A tryptophan at the edge of a group of strands is the most distinctive residue of this site on a DUF3168 domain-containing protein from a Rhodobiaceae bacterium. Beside it lie a glycine-rich loop and a mix of aliphatic and charged side chains, which a 66-residue minibinder faced with its third and fourth helices. All structures and effects on binding described here are a prediction model's estimates, presumably reasonable but not measured.

Target sequence: MIADSLDKTQSAYAGQLLADSALTTALGGARVYDAVPHSQSFPYVVLGSGVARDWSGQGTPGSELTLAFDVYSRSHGRSEVAQLAGLVSDALTASDPSVSGYRVVLAEVTRIETDRLKDAKTYRARITLRVLVEPA

Starting binder, the first incumbent: EPDFKKMSEDEIRDYALQNGVSEANADEIARLASPEVRDYKALVRHIEASGSPAAFAVGREILRQR

Structure prediction before any mutation:
């Protein structure tokens, strides 16, 4: 059930980002996407990669999920993408979401990585969330 | 069922020992889960590194109630 927990948990955290008023206000709307719309205006958040690994103890099933969230910004300098990265990080860890069939054991932002892309105008922040889940 | 959030460090330690956790792992689990510390990230790291199925299981019970 590793693939099922990955999909449901990623969807739950996407919903948590969309429900966060500080983040959606700073984005200028509900700009959290799985697939980015054509000609989408900056800034926005994209659901990144998801990796699931076994996190079972003897007789205690569980999964470790590594979820990426990418923020894109075209403001003058790095301040907007840094602010948005902080808001994404705060929203991801504000509470444990309900995930049907699973219990979130722990969620932790383990990495925040910022880049200036090759066009010299776009800034990206990647926020990596480690989520430990078990069957409910 | 234990209510770990209401238990003292000593009570958590005794529970872990009763459930087959070694003295060293029970001490560290109890310290990290105690009311004075409550460092659940460190608790996860400890049980992952312990190599002890008993420590892993007890740590998971504590984490369910956090």
């Amino acid at each position: 059930m590793i693939a099922d927990s990955l999909d449901k948990t990623q969807s739950a955290y996407a919903g948590q980002l969309l429900a966060d008023s500080a983040l959606t206000t700073a984005l200028g709307g509900a700009r959290v996407y799985d697939a980015v719309p054509h000609s989408q205006s900056f800034p926005y958040v994209v659901l990144g990669s998801g990796v699931a690994r076994d996190w079972s103890g003897q007789g205690t099933p569980g999964s470790e999920l590594t979820l990426a969230f990418d923020v894109y910004s075209r403001s003058h300098g790095r301040s907007e993408v840094a602010q948005l990265a902080g808001l994404v990080s705060d929203a991801l860890t504000a509470s444990d979401p309900s995930v049907s069939g699973y219990r979130v054991v722990l969620a932790e932002v383990t990495r925040i990585e910022t880049d200036r892309l090759k066009d010299a105008k776009t800034y990206r922040a990647r926020i990596t969330l480690r989520v430990l889940v078990e069957p409910a | 069922e234990p209510d770990f959030k209401k238990m003292s460090e000593d009570e958590i330690r005794d529970y872990a020992l009763q459930n087959g956790v070694s003295e060293a792992n029970a001490d560290e689990i109890a310290r990290l889960a105690s009311p004075e510390v409550r460092d659940y990230k460190a608790l996860v790291r400890h049980i992952e590194a312990s190599g002890s199925p008993a420590a892993f299981a007890v740590g998971r019970e504590i984490l369910r109630q956090r």

## Design 1: R64L

Binder R64, in helix 4, formed a salt bridge with target E134 and lay against the like-charged R103. With R64L, predicted affinity was far lower, and the complex could not be placed reliably. Leucine avoids the charge repulsion but probably left E134 short of a polar partner.

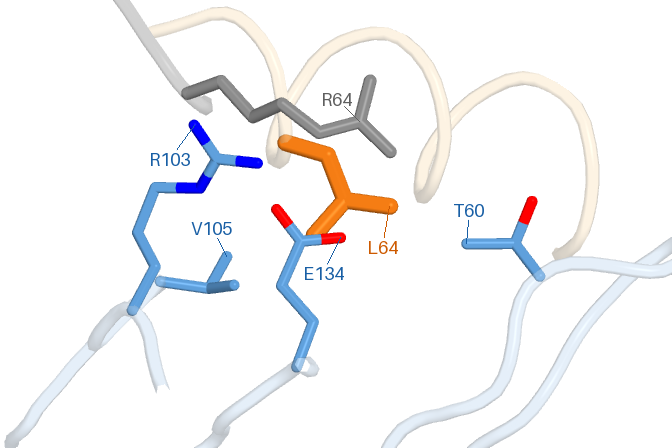
R64L near target T60, R103, V105 and E134, with the old side chain gray, the new one orange and target residues blue. Dashes in these pictures mark polar contacts in a single prediction; only those that persist from model to model count as bonds in the text.

## Design 2: E48I

E48I replaced a helix 3 glutamate that hydrogen-bonded to target W55 and paired with R130. Computed binding went down sharply, and no dependable binding mode emerged. Isoleucine can make neither polar interaction, which likely explains the drop.

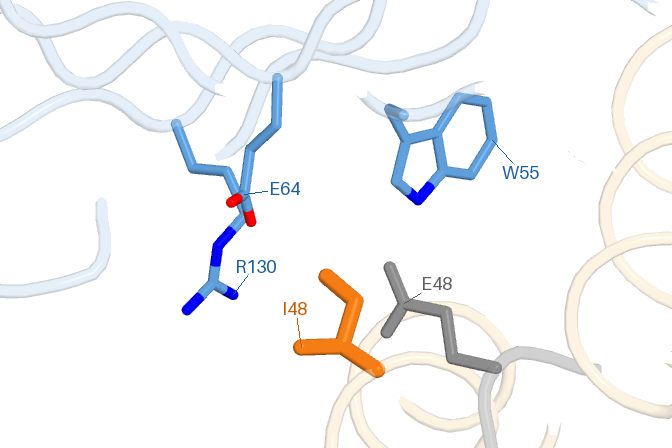
E48I with target W55, E64 and R130.

## Design 3: R45K

The mutation R45K shortened a helix 3 side chain that formed a salt bridge with target E108. Predicted affinity was essentially unchanged, and the incumbent stayed. The lysine only grazed E108, suggesting that this bridge contributed little.

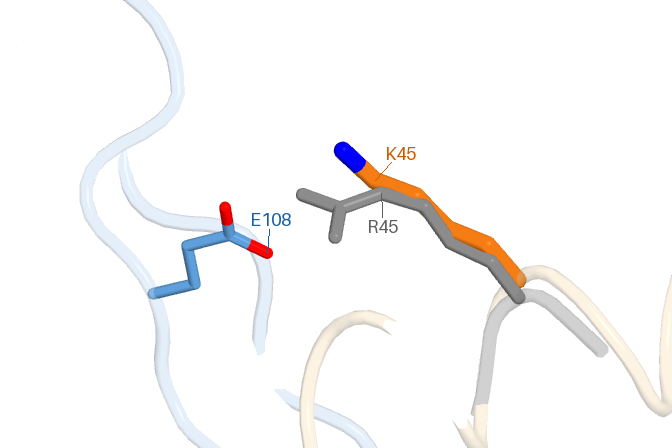
R45K and target E108.

## Design 4: V44I

Binder V44, also in helix 3, rested on target L106 and L132. V44I gave a poorer predicted binder, with an uncertain position on the target. Isoleucine is just as nonpolar, so the patch may have been sensitive to side-chain size.

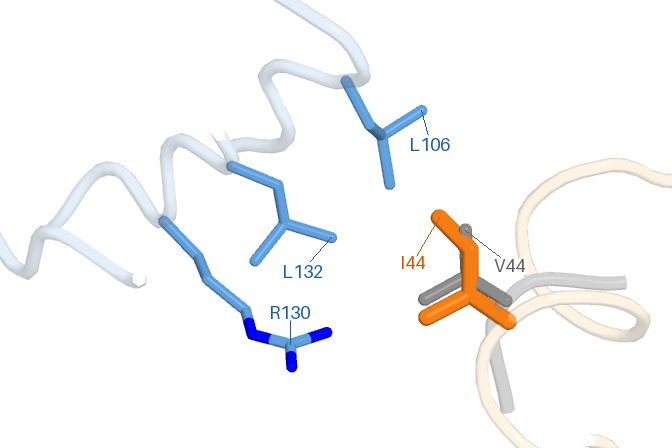
V44I among target L106, R130 and L132.

## Design 5: E48F

E48F put an aromatic ring where the binder's carboxylate had engaged target W55 and R130. The design scored far below the incumbent and lacked a trustworthy pose. Rings can pack against tryptophan and arginine, but this one apparently could not replace the hydrogen bond and charge pair.

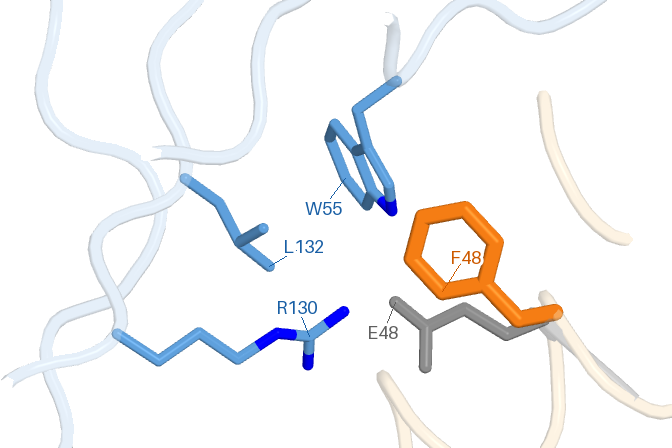
E48F, overlaid on the incumbent's pose, with target W55, R130 and L132.

## Design 6: R64Y

The binder arginine between target R103 and E134 was next exchanged for tyrosine. The predicted effect of R64Y was negative, and the docking was ambiguous. Tyrosine can donate a hydrogen bond, but its long, rigid side chain may have presented the hydroxyl poorly to E134.

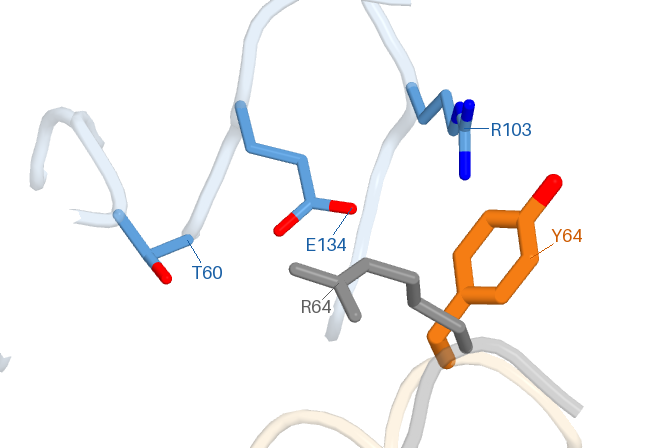
R64Y beside target T60, R103 and E134.

## Design 7: R66K

The binder's C-terminal R66 paired with target D96, hydrogen-bonded to the V105 backbone and leaned on L106. Predicted affinity was higher with R66K, which became the incumbent. Lysine kept both polar interactions and packed against V105 instead of L106. Its smaller charged group perhaps fitted better between the acid and the strand.

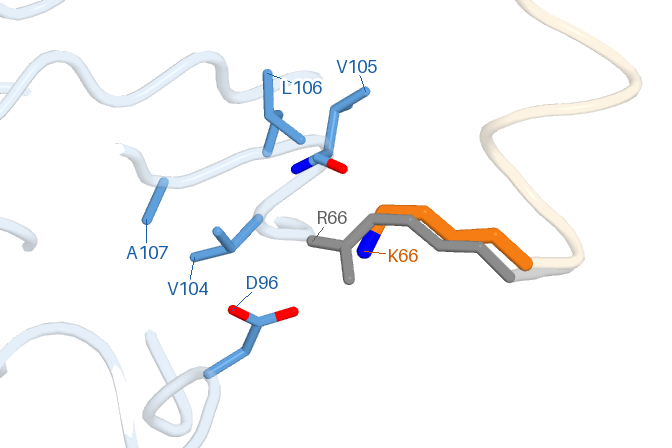
R66K with target D96, V104, V105, L106 and A107.

## Design 8: F56Q

In helix 4, binder F56 covered target W55, S56 and G57. Computed binding went down with F56Q. Glutamine hardly reached these residues, although binder R60 gained a hydrogen bond to the T60 backbone and R64 packed against E134. Those additions apparently did not offset the loss of a broad, flat surface against the loop.

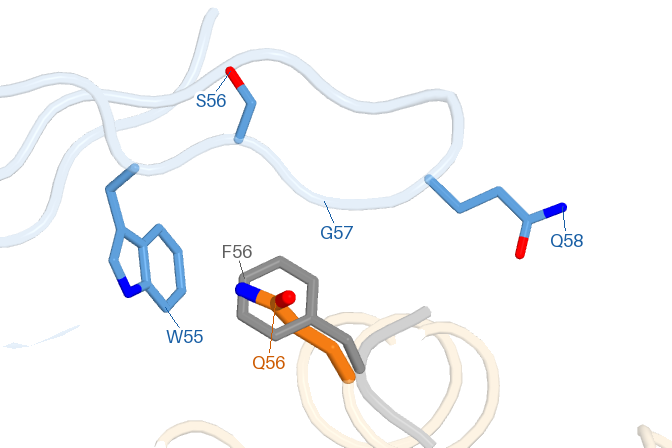
F56Q alongside target W55, S56, G57 and Q58.

## Design 9: R60K

R60K altered a helix 4 arginine that packed against target W55 and T60, hydrogen-bonded to the W55 and P61 backbones, and paired with E134. The design scored below the incumbent. Lysine retained most contacts and added hydrogen bonds to T60, while binder R64 settled against E134, but the bond to the W55 backbone disappeared. Arginine's wider guanidinium group probably spanned the loop better.

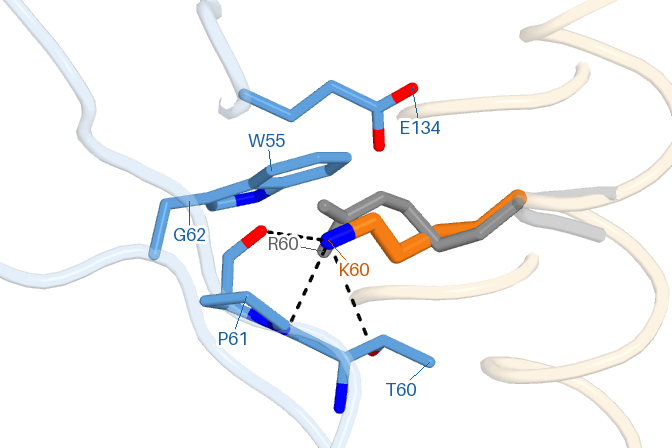
R60K amid target W55, T60, P61, G62 and E134.

## Design 10: R64H

R64H introduced histidine at the binder position that paired with target E134 and adjoined R103. This was a better predicted binder and took over as incumbent, carrying K66 with it. H64 hydrogen-bonded to E134 and packed against it, and binder R60 gained a bond to the T60 backbone. Compact, polar and largely neutral, histidine likely satisfied E134 without repelling R103, and in less space than tyrosine needed.

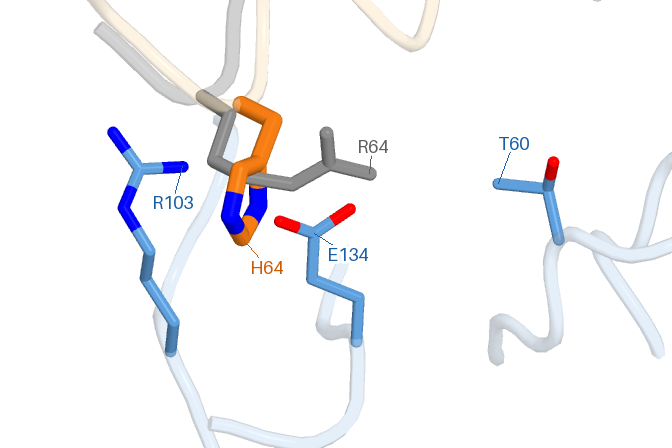
R64H next to target T60, R103 and E134.

## Design 11: K41E, V44Q and F56L

Three binder positions changed together: K41, which lay against target L106 and E108; V44, on L106 and L132; and F56, over W55 to G57. The predicted effect of K41E, V44Q and F56L was strongly negative, leaving the binding mode unresolved. An acid near E108, an amide on the leucines and the missing ring were all plausible causes, but their effects could not be separated.

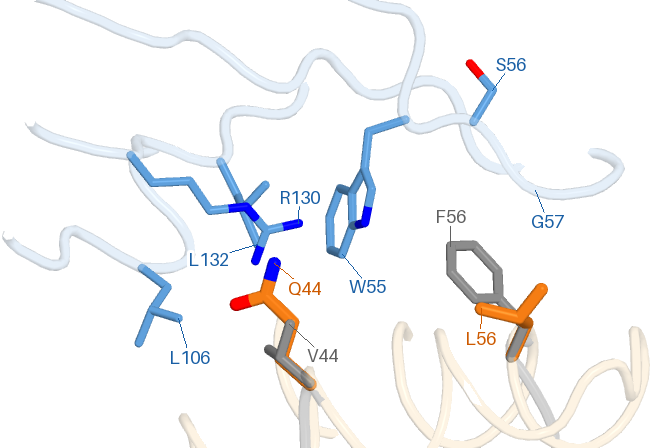
V44Q and F56L, overlaid on the incumbent's pose, with target W55, S56, G57, L106, R130 and L132.

## Design 12: F56I

F56I placed a branched aliphatic side chain where the binder's ring had covered target W55, S56 and G57. Predicted affinity was much lower, with no convincing placement of the binder. Taken with F56Q, this suggested that the loop needed the ring's shape as well as its hydrophobicity.

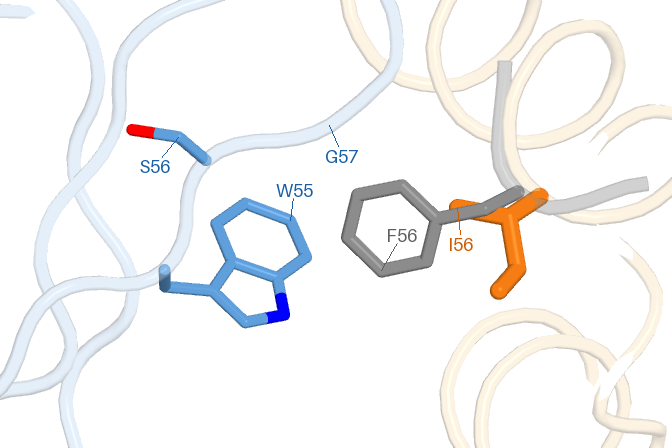
F56I facing target W55, S56 and G57.

## Design 13: L63V

Binder L63, in helix 4, packed against target V105 and made a backbone hydrogen bond with R103. L63V scored far below the incumbent. Valine still touched V105, but the R103 bond was lost, as were the F56 contact with target S56 and the R60 bond to the T60 backbone. The shorter, β-branched residue may have shifted how the whole helix sat.

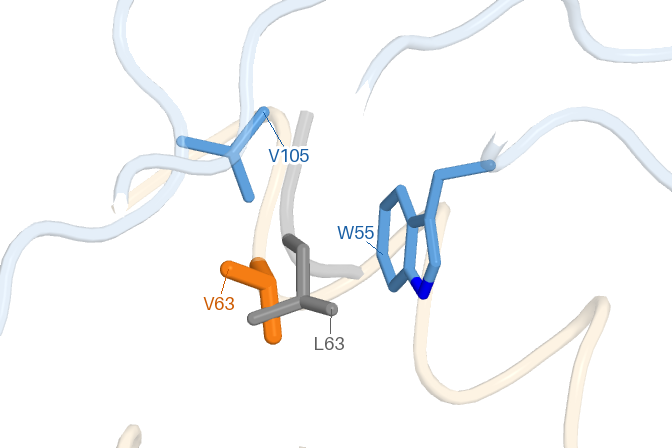
L63V with target W55 and V105.

## Design 14: E48H

With E48H, an imidazole replaced the binder carboxylate that met target W55 and R130. Computed binding went down steeply, and the arrangement of the chains was doubtful. Histidine can form hydrogen bonds, so this result, with those for isoleucine and phenylalanine, pointed to a need for negative charge.

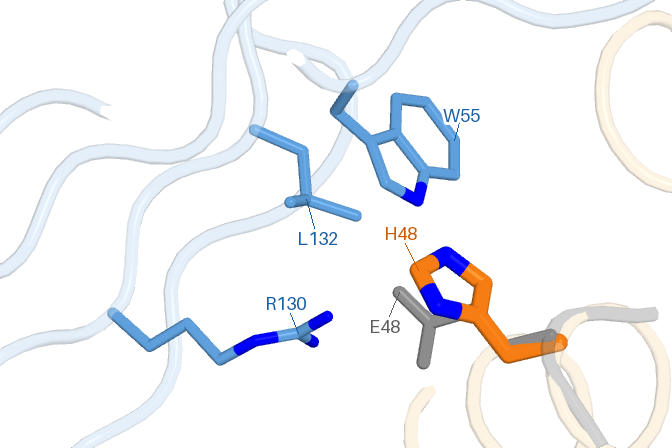
E48H near target W55, R130 and L132.

## Design 15: E1S, V37N and A57S

The mutations E1S and V37N fell in binder loops and A57S in helix 4, all at positions without persistent target contacts. Their combined predicted effect was positive, and the incumbent now included all three. The new residues made no lasting target contacts either, so the interface did not explain the gain, and no single mutation could be credited.

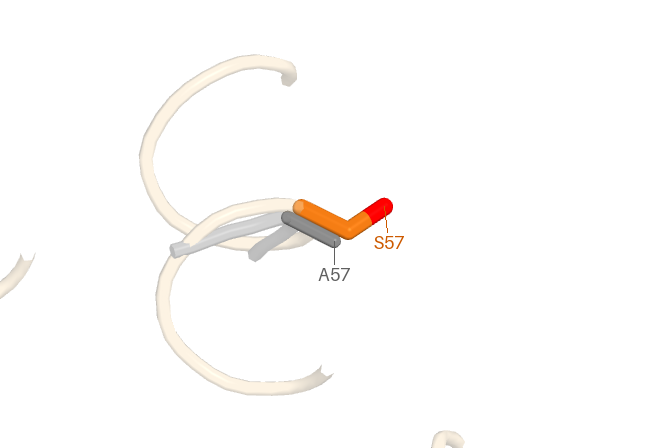
A57S, with no target residue close enough to be drawn.

## Design 16: S1M, V44A and K66R

This design combined S1M, away from the interface, with V44A, where the binder rested on target L106 and L132, and K66R, where it engaged D96 and V105. It was a far poorer predicted binder, and its pose could not be established. Alanine may have underfilled the leucine patch, and K66R reversed an earlier gain, but their shares in this loss were unknown.

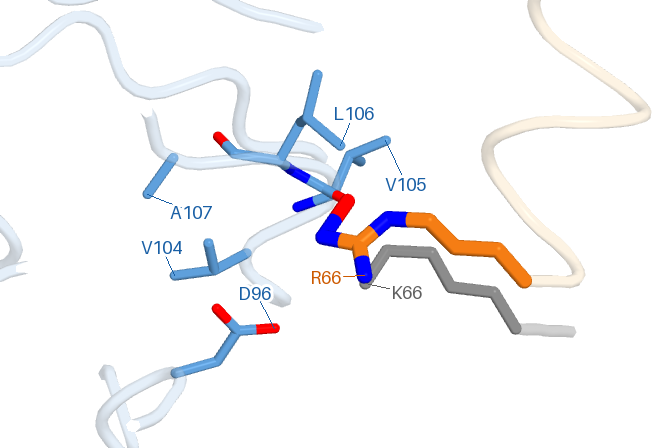
K66R beside target D96, V104, V105, L106 and A107.

## The final incumbent

Design 15 was the best overall, carrying E1S, V37N, A57S, R64H and R66K. Its predicted affinity was far higher than the starting binder's, and its interface was modelled with confidence.

Final sequence: SPDFKKMSEDEIRDYALQNGVSEANADEIARLASPENRDYKALVRHIEASGSPAAFSVGREILHQK

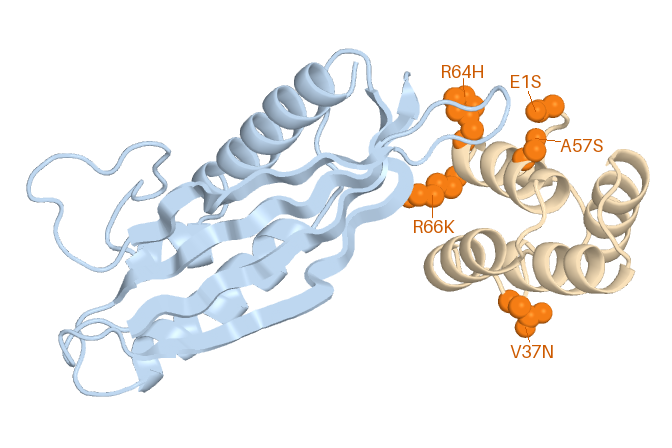
The final complex, with the target pale blue, the binder pale orange and side chains that differ from the start as orange spheres.

## What the target wants

On binder helix 3, the predictions favored an acid at position 48 for target W55 and R130, and valine at 44 against L106 and L132. Position 45 accepted either arginine or lysine near E108, while K41 was never tested alone.

On helix 4, they favored an aromatic ring at 56 over target W55 to G57, arginine at 60 to link that loop with E134, and leucine at 63 against V105. A compact hydrogen-bonding histidine suited position 64, between E134 and R103, and lysine suited the terminal position 66, beside D96 and the V105 backbone.

The predictions disfavored removing the charge at 48 or the ring at 56, enlarging 44, shortening 60 or 63, and placing leucine or tyrosine at 64. Even conservative mutations could lower predicted affinity, so shape appeared to matter alongside chemical class.